Designing an antibody against a LuxR-type domain from Brevundimonas

The target was a Brevundimonas protein with a LuxR-type helix-turn-helix domain, a fold known for binding DNA. The site was a short loop and the helices on either side of it, and the binder was an antibody Fv made of a VH and a VL chain.

Target sequence: MRQTPPFPLPARALTHRQRQCLTLAAEGLTSARIGTALGLSPRTVDEHLADACNLLGVRTRIQAVARLTAALSDSPTPVSTPP

Starting design: VH: EVQLLESGGGLVQPGGSLRLSCAVSGITVSNYQMNWVRQAPGKGLEWIGIIYGNGRTDYATWAKGRFTISRDNSKNTVYLQMNSLRAEDTAVYYCARENKAGYNLAAIDLWGQGTLVTVSS VL: DIQMTQSPSSVSASVGDRVTITCQSSPSDGEVVVSWYQQKPGKAPKLLIYEASKLQSGVPSRFSGSGSGTDFTLTISSLQPEDFATYYCGGLASDGSPFTFGGGTKVEIK

The two are predicted to dock like this:
């Protein structure tokens, strides 16, 4: 019904880097492998993923991945803006 | 320097309500998951609940329904609303920050000094 | 909620002794992440160990943590006078169960 820039899905609440890190974590990459893929230290990856967890309202990466996966499988039916 | 300062404790009658505050300085509070933990005199630590950056909360099963965590980002402050208080709620109440280190958020690395709540006639 | 069963409830030891404290989580569908805390009388707790075995910055190296699955251990390799305190484990299961503290272990200096 919506999904304009100011109405983010849970994944859209994340920064670009946070989404990149979480997407790669969902594919099973470790922080070290994510860091290699993105040119970031493993510590910086850990911080991005912790921030993603905080923004998604979960305590673990597995829960954050589940939130990301659920948001991506929602039907992208446009949401009409109320009159 | 990051500081957490709890306030609002004191003497309250059974059945009463009390709101505790945790004033946070040195960090933006919504960037961290913030916990409330209590400790009755002579007893162990008891986790109450957590508030996430998006405002979602989780609670220990015993705390649900009576205790509510909230946050005011403009004041950089976290609250604990306690209702229907009983004698067994007498405790020191701590505000505490979740650590960002590591792969899971399960390390409470910074604690306030605590505020005492006494529930007594 | 998961349960963290901590033992012993107290231990009396001499300076220089090796002290071992255990924490056992109830079964869960997810991996359990364990942290360890020290609390001295009248003070707030202090984080010692996170992710079962990682030492928090500023914590002496005589403290170490180990374990996996459901069984976790905190070890003080050579007890010092300042280590008189109560120690708590805390556990979080990745299945979304609430964080839970163990019952605590009081370490008393003989």
């Amino acid at each position: 019904m919506r999904q304009t820039p100011p109405f983010p899905l849970p994944a859209r609440a994340l920064t670009h880097r946070q989404r990149q890190c979480l997407t790669l974590a969902a594919e099973g990459l470790t922080s070290a492998r994510i860091g290699t893929a993105l040119g970031l230290s493993p510590r910086t990856v850990d911080e991005h993923l912790a921030d993603a967890c905080n923004l998604l309202g979960v305590r673990t990466r597995i829960q954050a991945v589940a939130r990301l996966t659920a948001a991506l499988s929602d039907s992208p039916t446009p949401v009409s803006t109320p009159p | 320097e990051v500081q957490l300062l709890e306030s609002g404790g004191g003497l309250v009658q059974p059945g009463g309500s009390l709101r505790l505050s945790c004033a946070v300085s040195g960090i933006t509070v919504s960037n961290y998951q913030m916990n409330w933990v209590r400790q009755a005199p002579g007893k162990g630590l008891e986790w109450i609940g957590i508030i996430y950056g998006n405002g979602r909360t989780d609670y220990a099963t015993w705390a649900k329904g009576r205790f509510t965590i909230s946050r005011d980002n403009s004041k950089n402050t976290v609250y604990l609303q306690m209702n229907s208080l009983r004698a067994e709620d007498t405790a020191v109440y701590y505000c505490a920050r979740e650590n960002k280190a590591g792969y899971n958020l399960a390390a409470i690395d910074l604690w306030g000094q605590g505020t005492l709540v006494t529930v007594s006639s | 909620d998961i349960q963290m069963t901590q033992s012993p409830s107290s231990v009396s030891a001499s300076v220089g002794d090796r002290v071992t404290i255990t924490c056992q989580s109830s079964p869960s569908d997810g991996e359990v992440v364990v942290s360890w805390y020290q609390q001295k009388p009248g003070k707030a707790p202090k984080l010692l160990i996170y992710e079962a075995s990682k030492l928090q910055s500023g914590v002496p190296s005589r403290f170490s943590g180990s374990g996996s699955g459901t069984d976790f251990t905190l070890t003080i390799s050579s007890l010092q006078p300042e280590d008189f305190a109560t120690y708590y484990c805390g556990g979080l299961a990745s299945d979304g169960s609430p964080f839970t503290f163990g019952g605590g272990t009081k370490v008393e200096i003989k």

Every structure and binding outcome described here was computed rather than measured. Residues are numbered sequentially along each chain, not by an antibody scheme, and the target's loop ran from Gly57 to Thr60. Each variant was built on and compared with the template, meaning the best design so far.

1. With VH glycine 53 to serine and VH tyrosine 103 to glutamine, predicted binding dropped. The backbone of Gly53, in CDR-H2, had hydrogen-bonded to target Asn54, while Tyr103, in CDR-H3, had held target Arg61 through packing and a backbone hydrogen bond. The variant could not be placed reliably on the target, so its contacts were unknown, and either replacement could have been responsible.

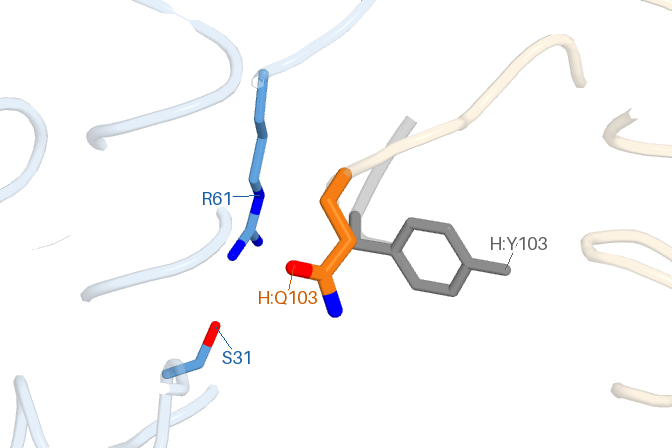
VH tyrosine 103 to glutamine, overlaid on the template's pose near target Ser31 and Arg61, with the old side chain gray, the new one orange and target residues blue. The close-ups each come from a single predicted structure, whose polar contacts are dashed; the text goes by what most predictions agree on, which may be fewer bonds.

2. When VH asparagine 104 to aspartate was introduced, modelled binding was essentially unchanged. Both side chains lay against target Thr60 and hydrogen-bonded to the backbone of target Arg61. They are nearly the same shape, and the added charge brought no evident benefit here, so the template kept asparagine.

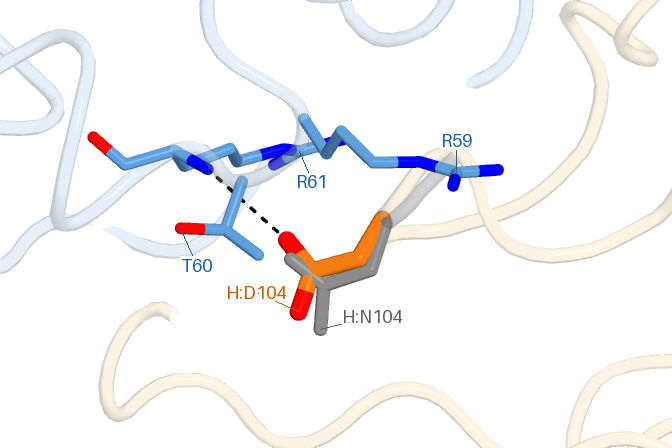
VH asparagine 104 to aspartate, with target Arg59, Thr60 and Arg61.

3. VH arginine 56 to tyrosine, together with VL leucine 92 to proline, appeared to have no real effect on predicted binding. Arg56 had hydrogen-bonded to the backbone of target Gly57 but sat near the like-charged target Arg67, whereas tyrosine only grazed Gly57. Proline, like leucine, touched target Arg59, while VH Gln33 and Ile50 lost contacts with the target's loop. Relief from repulsion may have offset the losses, and neither replacement was kept.

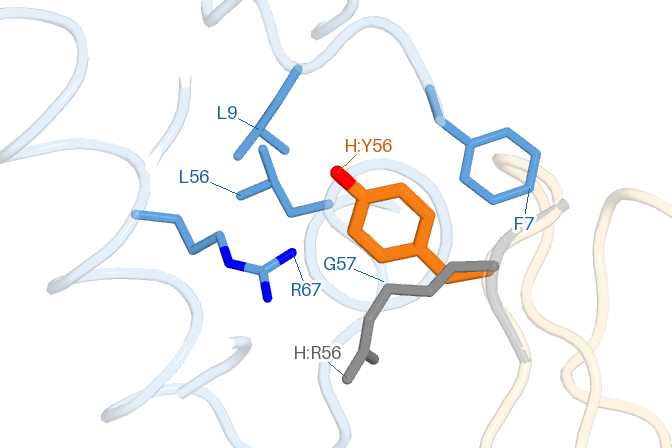
VH arginine 56 to tyrosine, overlaid in the variant's pose near target Leu56, Gly57 and Arg67.

4. The VH tyrosine 32 to phenylalanine variant was predicted to bind much like the template. This CDR-H1 ring only brushed target Asn54 with or without its hydroxyl, which suggested that the hydroxyl did little at the interface. Tyrosine stayed.

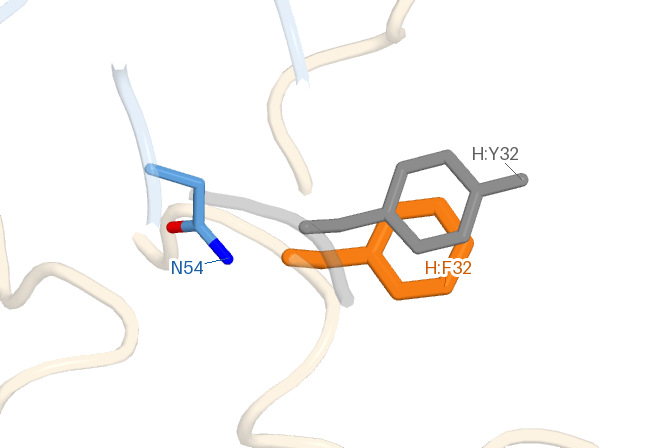
VH tyrosine 32 to phenylalanine, beside target Asn54.

5. For VH glutamine 33 to phenylalanine, computed binding was steady. Glutamine had touched target Asn54 and hydrogen-bonded to the backbone of target Val58. The ring instead lay against target Cys53, Asn54 and Arg59, while VH Tyr103 and Leu105 lost backbone hydrogen bonds. Broader packing seemed to balance the missing bonds, and the template stood.

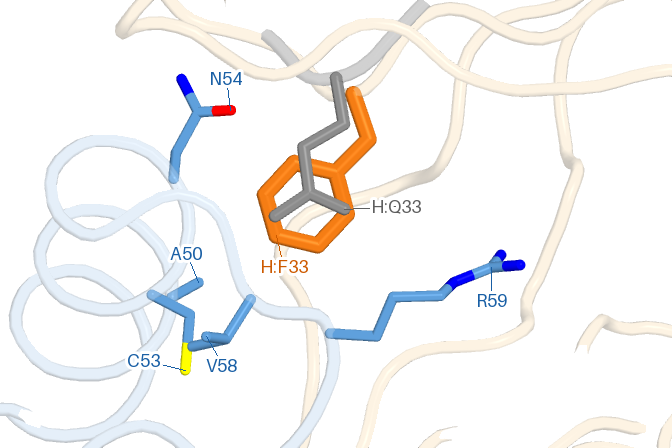
VH glutamine 33 to phenylalanine, with target Cys53, Asn54, Val58 and Arg59.

6. Given VH glycine 53 to tyrosine and VL serine 94 to isoleucine, predicted binding fell. Ser94, in CDR-L3, had only skimmed target Thr60, Ile62 and Gln63, whereas Gly53 had bonded to target Asn54, backbone to backbone. A bulky ring may have prevented that close approach, but there was no dependable model of the complex to confirm it. The pair was dropped.

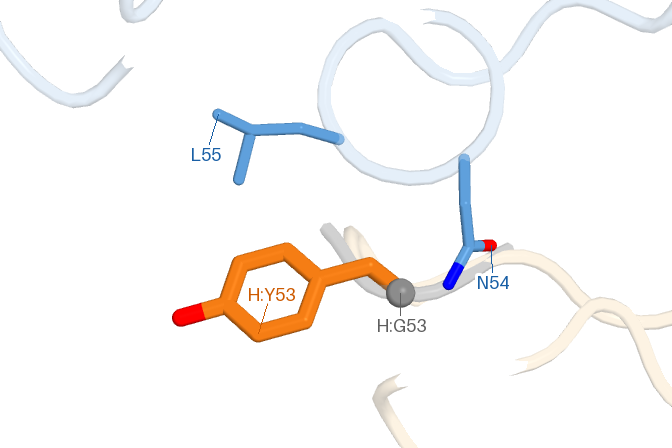
VH glycine 53 to tyrosine, with target Asn54 and Leu55.

7. When VH serine 30 to glycine and VH glycine 53 to asparagine were introduced, modelled binding weakened. Both original residues had bonded to target Asn54 through their backbones, and the variant's position on the target was uncertain. Adding or removing glycine changes the shapes a loop can adopt, which may have disturbed those bonds. The starting design remained the template.

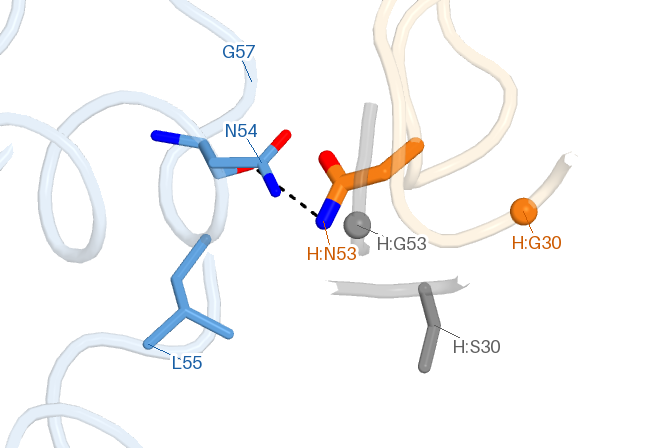
VH serine 30 to glycine and glycine 53 to asparagine, with target Asn54, Leu55 and Gly57.

8. VH glutamate 98 to aspartate, with VH leucine 105 to methionine, appeared to improve predicted binding greatly. In CDR-H3, the shorter acid kept the salt bridge to target Arg59. Methionine kept leucine's contact with target Ala50 and its backbone bonds to Arg59, but no longer pressed against that arginine, which gained a hydrogen bond from VH Asn35. The pair may have given Arg59 a better-fitting polar pocket, though neither could be credited alone. Both entered the template.

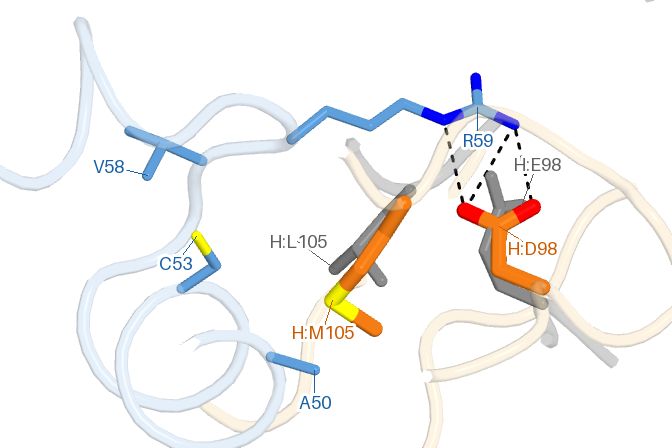
VH glutamate 98 to aspartate and leucine 105 to methionine, with target Ala50, Cys53, Val58 and Arg59.

9. The VH asparagine 54 to aspartate variant was a weaker predicted binder than the template. Asparagine had rested on target Leu55, whereas aspartate made only glancing contact from target Asn54 to Gly57. VH Gln33 switched its hydrogen bond from target Val58 to target Asn54, and VH Met105 gained packing. A charge was probably unwelcome beside leucines and backbone carbonyls, and asparagine stayed.

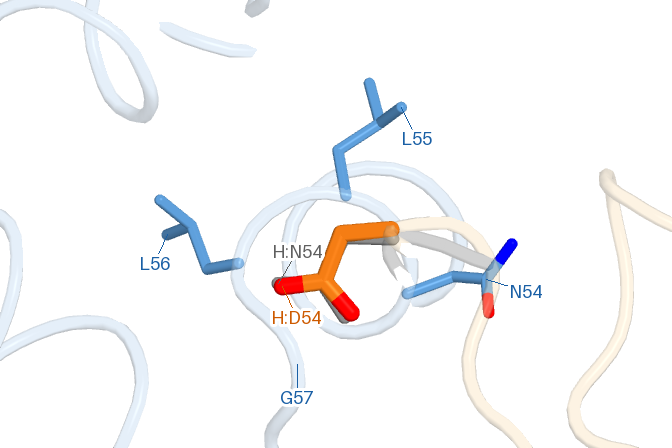
VH asparagine 54 to aspartate, with target Asn54, Leu55, Leu56 and Gly57.

10. For VH asparagine 54 to aspartate combined with VH tyrosine 103 to lysine, computed binding was far lower. Aspartate again lost the close fit to target Leu55. Lysine still lay against target Arg61, but the backbone hydrogen bond was gone. The loss exceeded that for aspartate alone, suggesting an added cost from lysine, perhaps from setting positive charges side by side. Neither was kept.

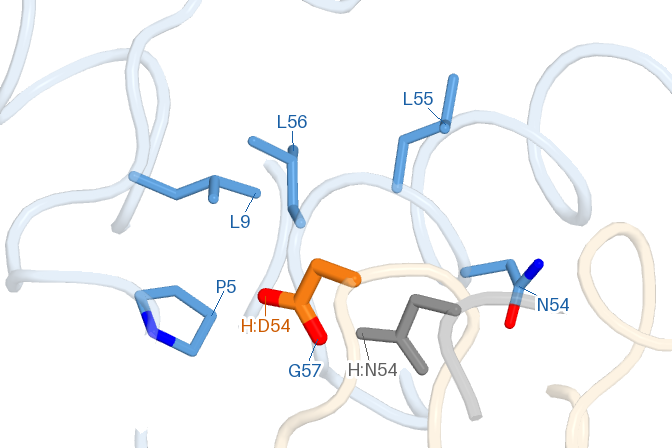
VH asparagine 54 to aspartate, with target Leu9, Asn54, Leu55, Leu56 and Gly57.

11. With VH glutamine 33 to proline and VL glycine 96 to leucine, predicted binding rose. Proline stayed against target Asn54 but gave up the bond to target Val58, and leucine settled onto target Gln63, which glycine had hardly reached. VH Asn54 regained a hydrogen bond to the backbone of target Leu55, and VH Met105 met target Cys53. The closer fit apparently outweighed the lost bond, and both replacements were carried forward.

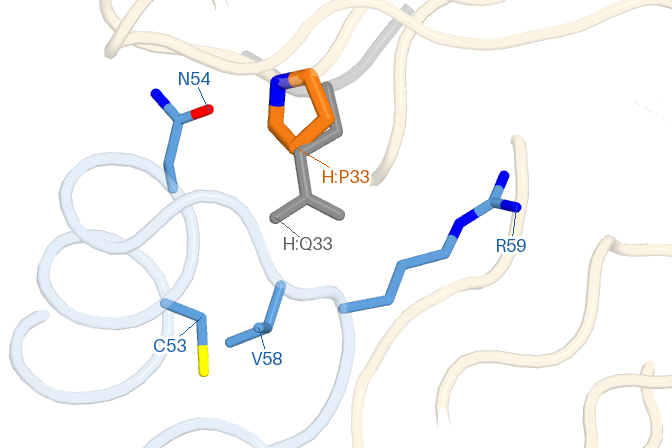
VH glutamine 33 to proline, with target Cys53, Asn54, Val58 and Arg59.

12. When VH asparagine 104 to aspartate was introduced into this template, modelled binding improved. Asn104 had by now only marginal contact with target Thr60 and Arg61. Aspartate restored the packing on Thr60 and the bond to the Arg61 backbone, and the backbone of VL Ser97 gained a bond to target Arg59. A carboxylate is a good partner for a backbone NH, but in variant 2 asparagine had already filled that role, which may explain the different outcomes. Aspartate joined the template.

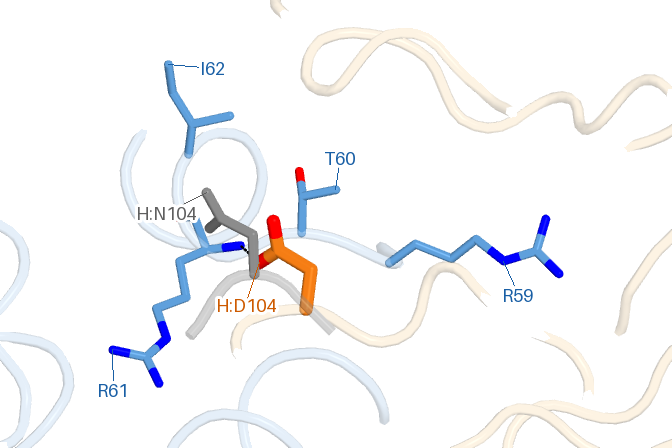
VH asparagine 104 to aspartate, with target Arg59, Thr60, Arg61 and Ile62.

13. Returning VL leucine 96 to glycine appeared to impair predicted binding. In these models both residues only grazed target Gln63, so direct contact explained little. However, VL Ser94, Asp95 and Ser97 lost their backbone hydrogen bonds to target Thr60, Gln63 and Arg59, respectively. Flexible glycine may have let CDR-L3 slip out of position, and leucine was retained.

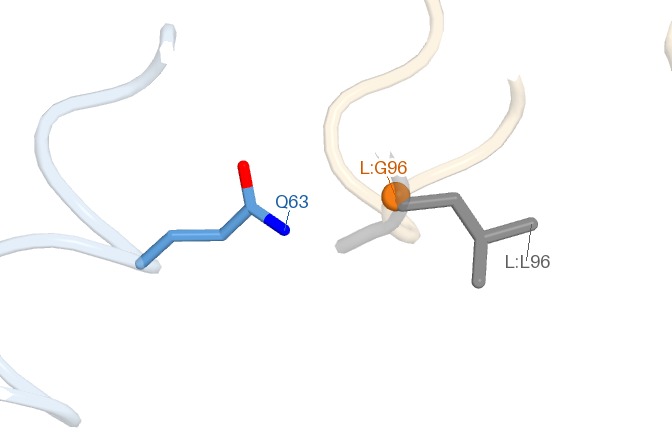
VL leucine 96 to glycine, beside target Gln63.

14. The variant with VH proline 33 to glutamate and VH glycine 53 to arginine was a far weaker predicted binder than the template. Both positions had engaged target Asn54, proline by packing and glycine through its backbone. Long, charged side chains may have crowded that spot, although no trustworthy bound arrangement emerged to show it. Both were discarded.

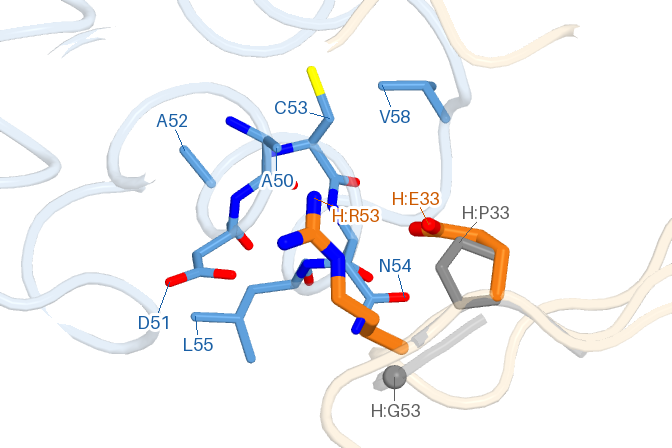
VH proline 33 to glutamate and glycine 53 to arginine, overlaid on the template's pose near target Ala50 through Leu55 and Val58.

15. For VH glycine 53 to proline with VH arginine 56 to serine, computed binding was much lower. Proline restricts the backbone and lacks an amide hydrogen, so it may have broken glycine's bonding to target Asn54. Serine was probably too short to match arginine's contacts with target Gly57 and Arg67. The modelled complex was too uncertain to check either idea, and the template stood.

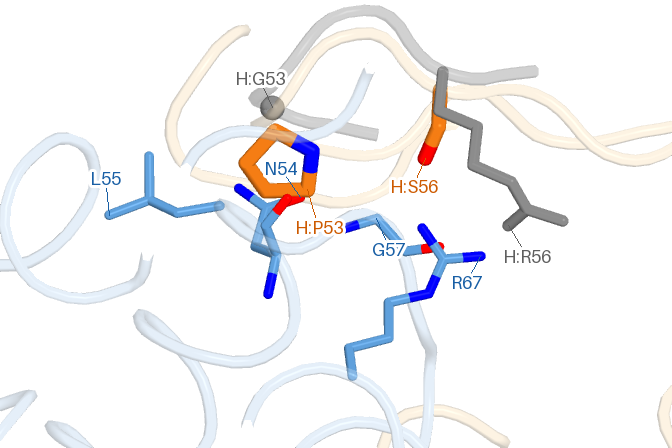
VH glycine 53 to proline and arginine 56 to serine, overlaid on the template's pose near target Asn54, Leu55, Gly57 and Arg67.

16. Given VH isoleucine 50 to tyrosine and VH aspartate 104 to asparagine, predicted binding dropped sharply. Ile50 had lain against target Arg59, and Asp104 had held target Thr60 and Arg61, but the new contacts could not be established. Asparagine undid the replacement from variant 12, and the size of the fall hinted that tyrosine also did harm, perhaps by crowding Arg59. Neither was adopted.

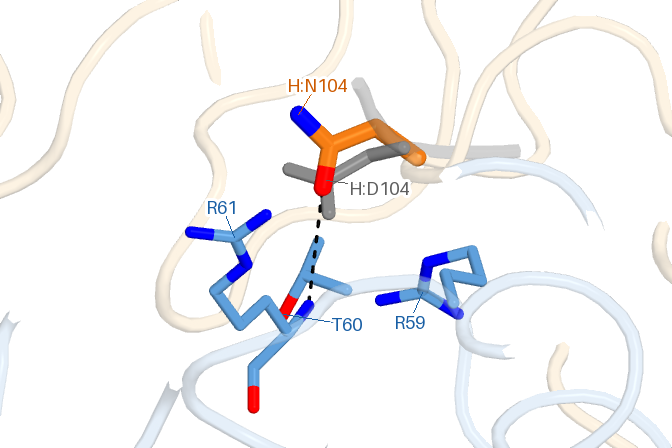
VH aspartate 104 to asparagine, with target Arg59, Thr60 and Arg61.

The best design overall was variant 12, which carried VH Pro33, Asp98, Asp104 and Met105 and VL Leu96. It was predicted to bind far better than the starting design, with moderate confidence in its modelled interface.

Final design: VH: EVQLLESGGGLVQPGGSLRLSCAVSGITVSNYPMNWVRQAPGKGLEWIGIIYGNGRTDYATWAKGRFTISRDNSKNTVYLQMNSLRAEDTAVYYCARDNKAGYDMAAIDLWGQGTLVTVSS VL: DIQMTQSPSSVSASVGDRVTITCQSSPSDGEVVVSWYQQKPGKAPKLLIYEASKLQSGVPSRFSGSGSGTDFTLTISSLQPEDFATYYCGGLASDLSPFTFGGGTKVEIK

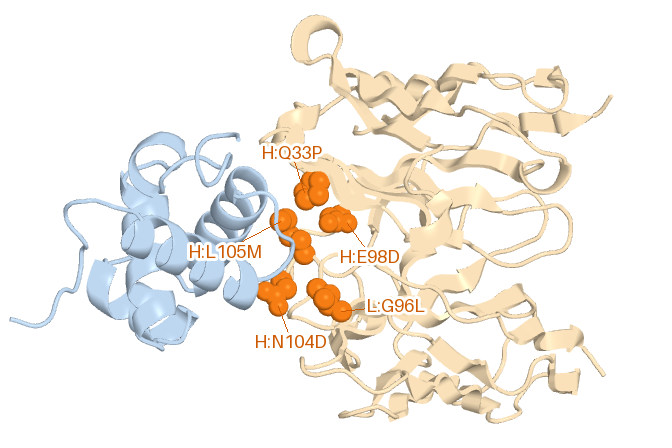
The final complex, with the target pale blue, the binder pale orange and the side chains that differ from the start as orange spheres.

Above all, the predictions favored a binder that enclosed target Arg59. That meant an acid at VH 98 for the salt bridge, a hydrogen-bonding asparagine at VH 35, and nonpolar or aromatic walls from VH Ile50 and Tyr52 and VL Leu92 and Phe99. The largest gain came from pairing the short VH Asp98 with the flexible VH Met105. Around target Asn54 and Leu55, the models favored close backbone contact, with glycine at VH 53 and neutral asparagine at VH 54. Proline fitted at VH 33, though its own contribution was never isolated.

Elsewhere, the favored design used VH Lys100 to pair with target Asp51, VH Tyr103 and Asp104 to hold target Thr60 and Arg61, and VL Leu96, apparently to steady its loop. The predictions argued against aspartate at VH 54, glycine at VL 96, and probably lysine at VH 103 or a large ring at VH 50. They also favored leaving VH Gly53 alone: it was never replaced by itself, but every variant that lost it fared worse.